# A minibinder for the strands and helices of a MobA/MobL protein

A phenylalanine on the first strand of the target, a MobA/MobL domain-containing protein, lay where both the strand and the first helix of a 63-residue minibinder met it. The structures and binding effects described here are computed predictions and may be mistaken.

Target: MAIFHLSVKPISRSAGRSSTAAAAYRAGCEITDERTGEVHDYTRKGGIASTDLVLPDGAPEWATDRSALWNAAEVAERRKDACVAREFEVALPDELSPDERRRLAMDFAKEMANAEGCAVDVSIHAPGKEGDSRNHHAHILRTTRKVGVDGLTDKLDTEKAGRNRAADLNAATGKRHRSPSGSPQLEGSRH

Starting binder: MINLEIKNIEEGLEPVKIFIKVMKKIIEEIIDNGVDKDKEEKLEKILKQLDEMEEEVEELEKQ

A model of the two together, with the target as the first chain:
Amino acid sequence: MAIFHLSVKPISRSAGRSSTAAAAYRAGCEITDERTGEVHDYTRKGGIASTDLVLPDGAPEWATDRSALWNAAEVAERRKDACVAREFEVALPDELSPDERRRLAMDFAKEMANAEGCAVDVSIHAPGKEGDSRNHHAHILRTTRKVGVDGLTDKLDTEKAGRNRAADLNAATGKRHRSPSGSPQLEGSRH
Amino acid sequence: MINLEIKNIEEGLEPVKIFIKVMKKIIEEIIDNGVDKDKEEKLEKILKQLDEMEEEVEELEKQ
Repeated sequence: MAIFHLSVKPISRSAGRSSTAAAAYRAGCEITDERTGEVHDYTRKGGIASTDLVLPDGAPEWATDRSALWNAAEVAERRKDACVAREFEVALPDELSPDERRRLAMDFAKEMANAEGCAVDVSIHAPGKEGDSRNHHAHILRTTRKVGVDGLTDKLDTEKAGRNRAADLNAATGKRHRSPSGSPQLEGSRH
Repeated sequence: MINLEIKNIEEGLEPVKIFIKVMKKIIEEIIDNGVDKDKEEKLEKILKQLDEMEEEVEELEKQ
């Protein structure tokens, strides 16, 4: 039985990561990071079923280029510890067909793009290459800033929230931890 | 053994609300277009879990 879940992780400079490297790896493409001069070449990476860049309605043409988009994400952030992107990893049940899983990932990305004004980069990876081989995964990389006519602009409203609600939500859905007090548990490890 | 789980939310609940909305819409359409009985039963269980999660998200936002 496949596990169905949504996992949300930052792509942060404090962890030694960049949006250009993250996007190139997940999409299996080459992106030169214009800020650092590094070339992120993952064109030989296998196991990528599809990649698509999803933009809000009316988005400017500059944002349709994956390299331009993710370089804009790097340029928009001045801090050494900046969150330059956020990843939504979706594991979908086997009960869905490949087309149904793709539609879910693409519709989720589009709804988020329109709701937030952000750009979303969707990469669907083939199952069976990693340890949990029965899980079908979509890697959905979202900008943390809104798409403007000449680049990325304001931080998304949702990027300003500070509370970790994962423990609260898991408890509410009937998956209870053994804590009698109902206190949220500290989140330990992430995928 | 279908397990619905949301992990590692470090921002507001808006992305979770969007995820639930989209998932429910697509699953409902799949069922409405017709599927075998075993697949329909599994999808209905997922829909029930999504409904429960949607209610809890709404309750959490009132706090």

That phenylalanine was Phe4. The binder's strand paired with the target's backbone from Phe4 to Val8, while its two helices covered neighboring surfaces. Each candidate was compared with the working design, the best so far. Mutated residues are always the binder's, and the partners they touch are the target's.

## The strand and first helix

E5K/I6L/I9V changed three strand residues: Glu5 paired with target Phe4 and Leu6, Ile6 touched Leu6 and Leu169, and Ile9 touched Val8 and Ala166. Predicted binding was about unchanged, and the starting design stayed. The pose shifted, trading several strand bonds for contacts with target Arg165.

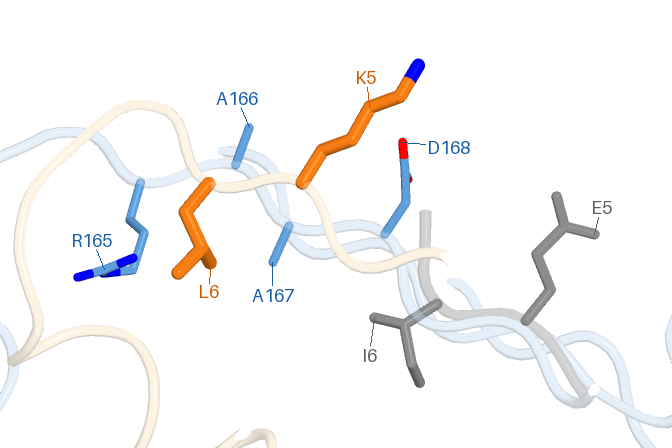
E5K and I6L near target Arg165 to Asp168, with the old binder overlaid, old side chains gray, new ones orange and target residues blue. Throughout, dashed lines are the polar contacts of just the one model drawn; only those that persist from model to model count as bonds in the text.

F19H/K21R/K39P replaced helical Phe19, which lay against target Leu6, Val90 and Phe108, and lysines salt-bridged to Glu111 and Glu100. It came out far behind in the prediction. Arg21 kept its bridge, but His19 lost Leu6 and Pro39 lost its partner. Proline may also have disrupted the second helix.

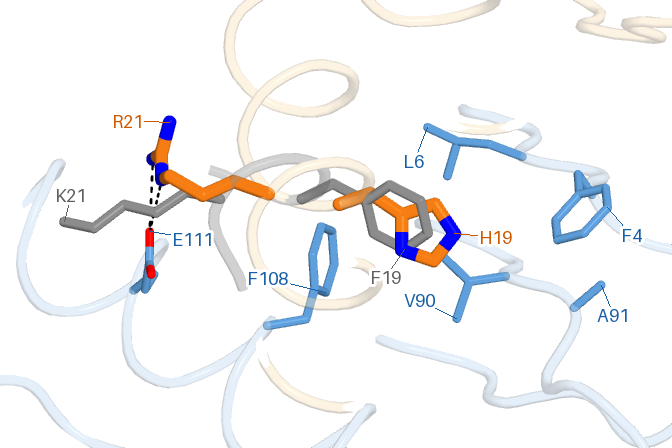
F19H and K21R beside target Leu6, Val90, Phe108 and Glu111.

In I2V/L4I/I26D, the original Ile2 grazed target Glu95, Leu4 touched Phe4, and helical Ile26 lay against Arg103, Leu104 and Asp107. The candidate was predicted to boost binding greatly and became the working design. Val2 and Ile4 made backbone bonds to target Ala171 and Leu169, so the strand now paired along both edges. Asp26 salt-bridged Arg103, despite the like charge of Asp107 nearby. Either gain could have contributed.

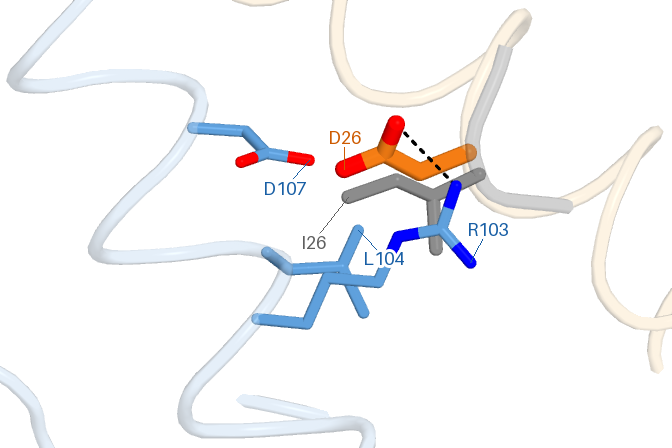
I26D with target Arg103, Leu104 and Asp107.

N3S/E5K/K7E altered strand residues paired with target Phe4, Leu6 and Val8, with Glu5 also near Asp168. It came out ahead in the prediction and was carried forward. Ser3 added hydrogen bonds to target His5, and Glu7 touched Lys9. Lys5 removed a like-charge pairing, though E5K had brought no gain in its earlier combination.

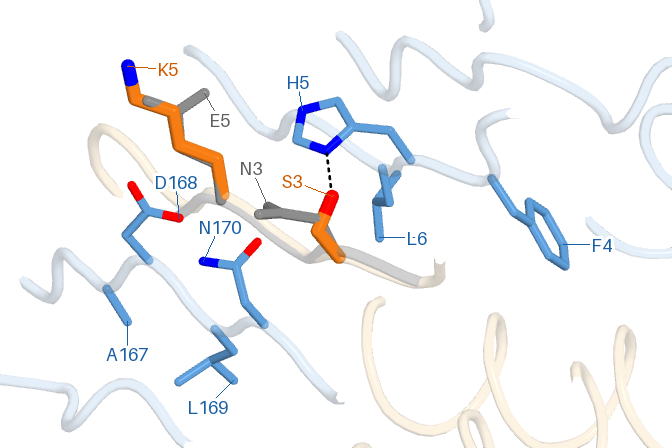
N3S and E5K among target Phe4, His5, Leu6 and Asp168.

I9V/F19L/I30V trimmed side chains touching, respectively, target Arg86 and Arg165, the hydrophobic patch of Phe4, Leu6, Val90 and Phe108, and Glu100. This was predicted to diminish binding. Leu19 kept all four partners, but Val9 lost Arg165, and the strand's tip shed backbone bonds as the pose moved.

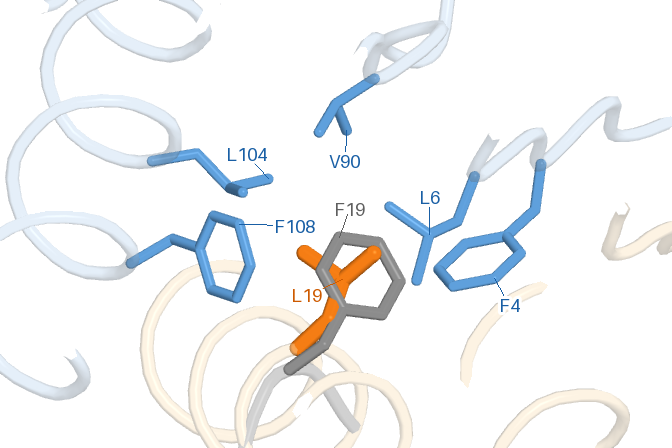
F19L against target Phe4, Leu6, Val90 and Phe108.

Before K5L/E14Y/P15L, Lys5 paired with target Leu6 and Val8, while at the helix's start Glu14 brushed Thr158 and Pro15 touched Phe88 and Thr158. The candidate came out behind in the prediction. Leu5 paired with Phe4 and Leu6 instead, a slip in register that probably outweighed Leu15 reaching Met112.

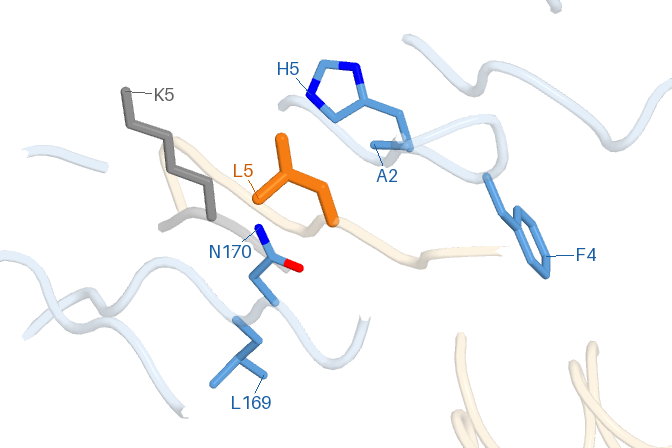
K5L near target Phe4 and His5, with the old binder overlaid.

## Around the target's Arg103 and N-terminus

D26T/I27V/Q63G replaced the aspartate bridging target Arg103, an isoleucine skimming Phe4 and Leu104, and the terminal glutamine bonded to Arg163. Predicted binding fell sharply. Thr26 hydrogen-bonded to Asp107, but the salt bridge and the Arg163 bond were gone, both plausible costs.

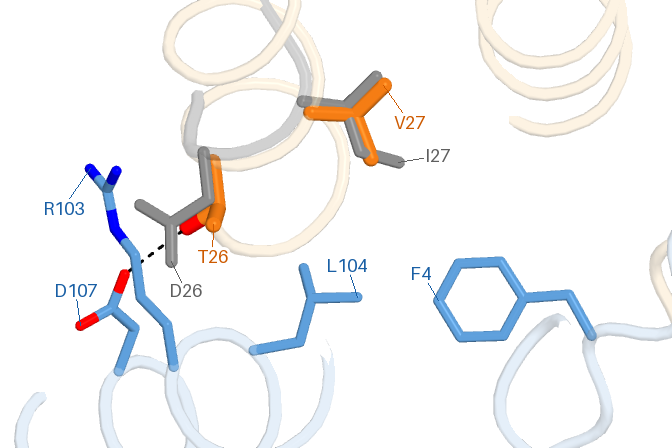
D26T and I27V beside target Phe4, Arg103, Leu104 and Asp107.

M1K/D26L/M53F changed Asp26 too, along with Met1, paired with target Ala2 and Phe4, and second-helix Met53, which touched Leu169 to Ala171. The prediction put it far behind. Leu26 could not bridge Arg103, Phe53 kept only Leu169, and strand pairing frayed. Both replacements of Asp26 thus suggested that its charge mattered, although neither was tested alone.

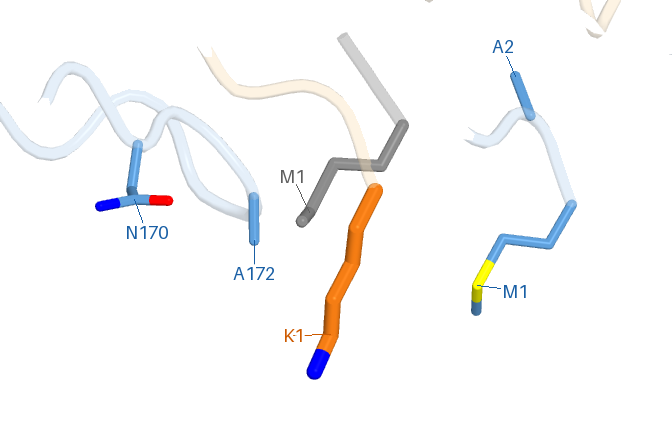
M1K near target Met1, Ala2 and Ala172.

## The strand register and hydrophobic patch

K5Y/E14K/F19H involved the lysine paired with target Leu6 and Val8, the glutamate near Thr158, and the phenylalanine in the patch. It was predicted to diminish binding. Lys14 gained a bridge to target Glu116, but Tyr5 slipped register as Leu5 had, and the smaller, polar His19 lost Phe4 and Leu6.

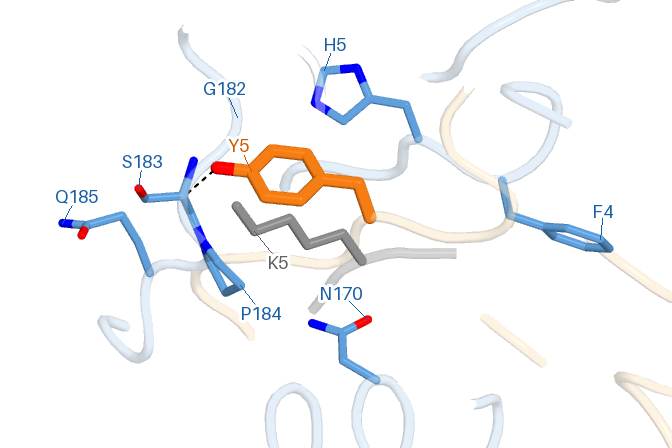
K5Y near target Phe4, His5 and Pro184, with the old binder overlaid.

M1G/I4L/K39R replaced Met1 at the strand's tip, paired with target Ala2 and Phe4, Ile4 against Leu6, and Lys39 bridging Glu100. This one came out behind in the prediction. Leu4 and Arg39 preserved their predecessors' contacts, but Gly1 barely engaged and binder Ser3 lost bonds. Glycine's flexibility may have loosened the strand.

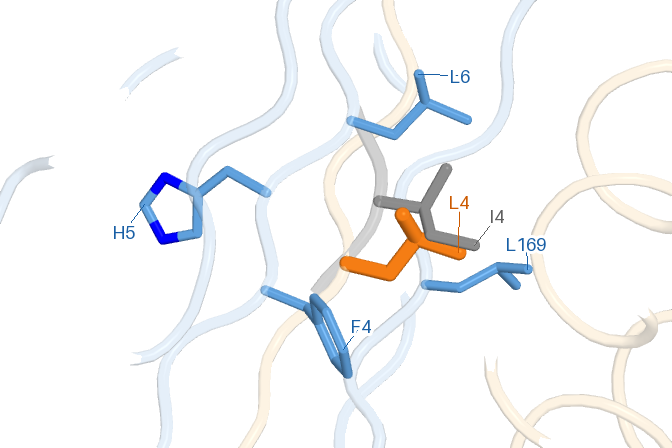
I4L beside target Phe4, Leu6 and Leu169.

E7L/F19V/K39I put aliphatic residues where Glu7 had met target Val8 and Lys9, Phe19 the patch, and Lys39 Glu100. A large loss of binding was predicted. Leu7 moved to Ser179, Val19 reached only Leu6 and Phe108, and the Glu100 bridge vanished, so the damage was probably shared.

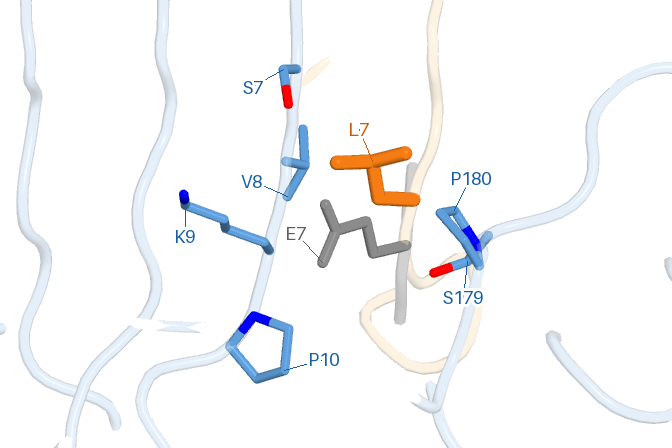
E7L near target Val8, Lys9 and Ser179.

L13F/F19I/E29D changed a loop leucine on target Arg165, the patch-filling Phe19, and a helical glutamate bridging Arg103. It finished far behind in the prediction. Asp29 kept the bridge, but Phe13 found no stable partner and Ile19 lost Leu6, perhaps fitting the patch less well than a flat ring.

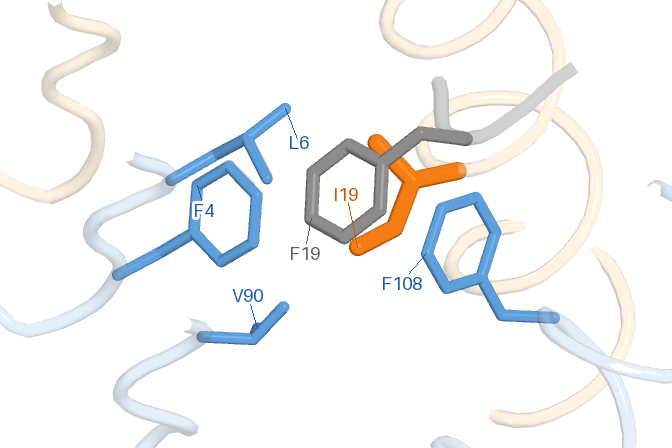
F19I against target Phe4, Leu6, Val90 and Phe108.

F19Y/L60V/E61M combined a change in the patch with two in the second helix, where Leu60 bonded to target Arg165 and Glu61 grazed Arg163 and Arg165. It was predicted to diminish binding greatly. Tyr19 hydrogen-bonded to the Ala91 backbone but lost Leu6, and both helix positions lost Arg165. Accommodating the hydroxyl may have displaced the binder.

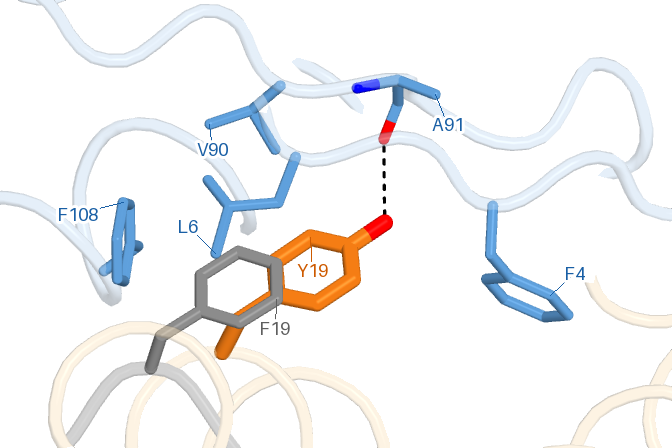
F19Y with target Leu6, Val90, Ala91 and Phe108.

I9D/L13V/F19L altered Phe19 and two residues resting on target Arg165, with Ile9 also touching Arg86. Predicted binding declined. Leu19 again kept its four partners, while Asp9 and Val13 largely let go. Those flanking arginines apparently did not make position 9 suitable for an acid.

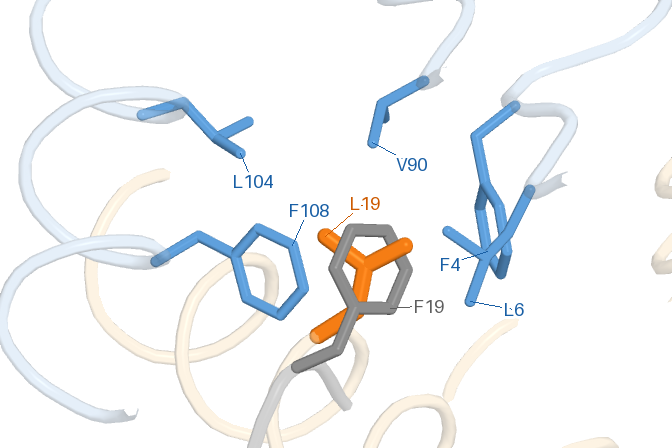
F19L among target Phe4, Leu6, Val90 and Phe108.

## The strand's far end and adjoining helices

I6L/I9V/M53I changed Ile6, paired with target Ala167, Ile9 on Arg86 and Arg165, and Met53 on Leu169 to Ala171. It came out ahead in the prediction and became the working design. Binder Leu6 and Val9 both packed against target Val8, Val9 added a backbone bond to Asn164, and Ile53 retained Leu169. The same two strand mutations had earlier accompanied no gain, so any benefit probably depended on the remodeled strand or on Ile53.

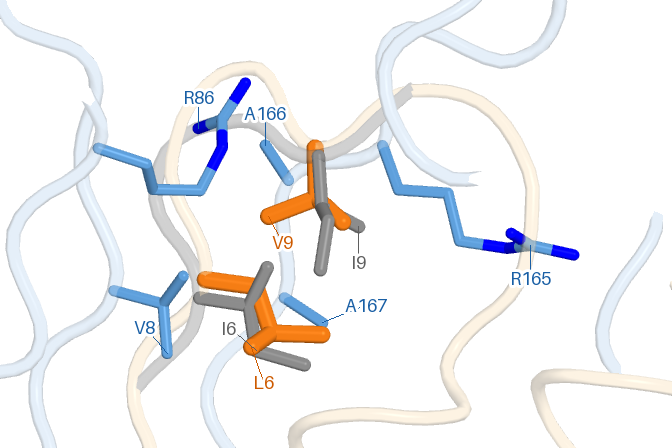
I9V and I6L near target Val8, Arg86, Arg165 and Ala167.

G12Y/F19M/I46K replaced a loop glycine near target Thr158 and Arg165, Phe19 in the patch, and second-helix Ile46 on Phe4 and Pro93. A steep drop in binding was predicted. Tyr12 reached Val8, Arg86 and Phe88, but Met19, Lys46 and the strand's tip all lost contacts with Phe4, a likely reason for the drop.

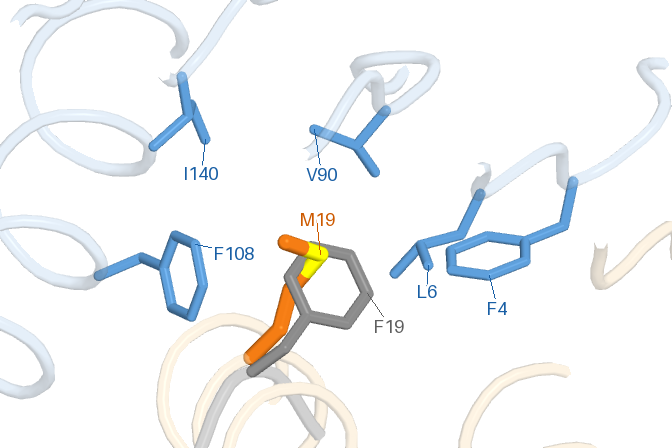
F19M beside target Phe4, Leu6, Val90 and Phe108.

## What the target wants

The best design combined I2V/L4I/I26D, N3S/E5K/K7E and I6L/I9V/M53I. It came out far ahead of the start in the prediction, with a confidently modeled interface.

Final binder: MVSIKLENVEEGLEPVKIFIKVMKKDIEEIIDNGVDKDKEEKLEKILKQLDEIEEEVEELEKQ

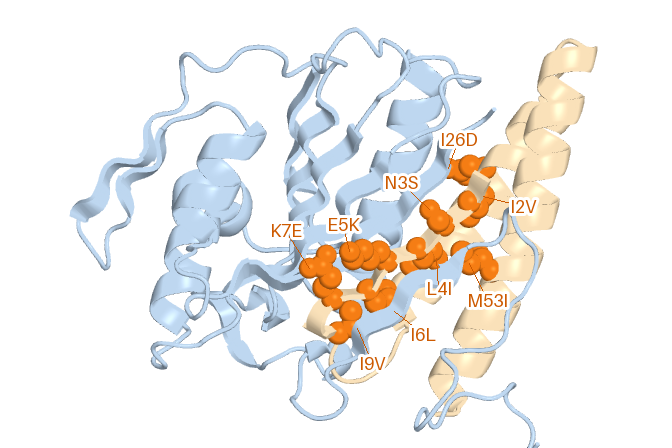
The final complex, with the target pale blue, the binder pale orange and mutated side chains as orange spheres.

The predictions favored a binder strand paired along both edges, with target Ala2 to Val8 on one side and Asn164 to Ala171 on the other. They favored aliphatic side chains at binder positions 2, 4, 6 and 9, a small hydrogen-bonding serine at 3, and lysine and glutamate at 5 and 7.

On the helices, they favored Phe19 in the hydrophobic patch, nonpolar residues at 23, 46 and 50 around target Phe4, acids at 26 and 29 facing Arg103, and bases at 21 and 39 facing Glu111 and Glu100.

Changes to avoid, by these predictions, included replacing Phe19, neutralizing position 26 or 39, putting leucine or tyrosine at 5, and loosening the strand's tip. Since mutations always came in threes, these preferences remain inferences from combinations.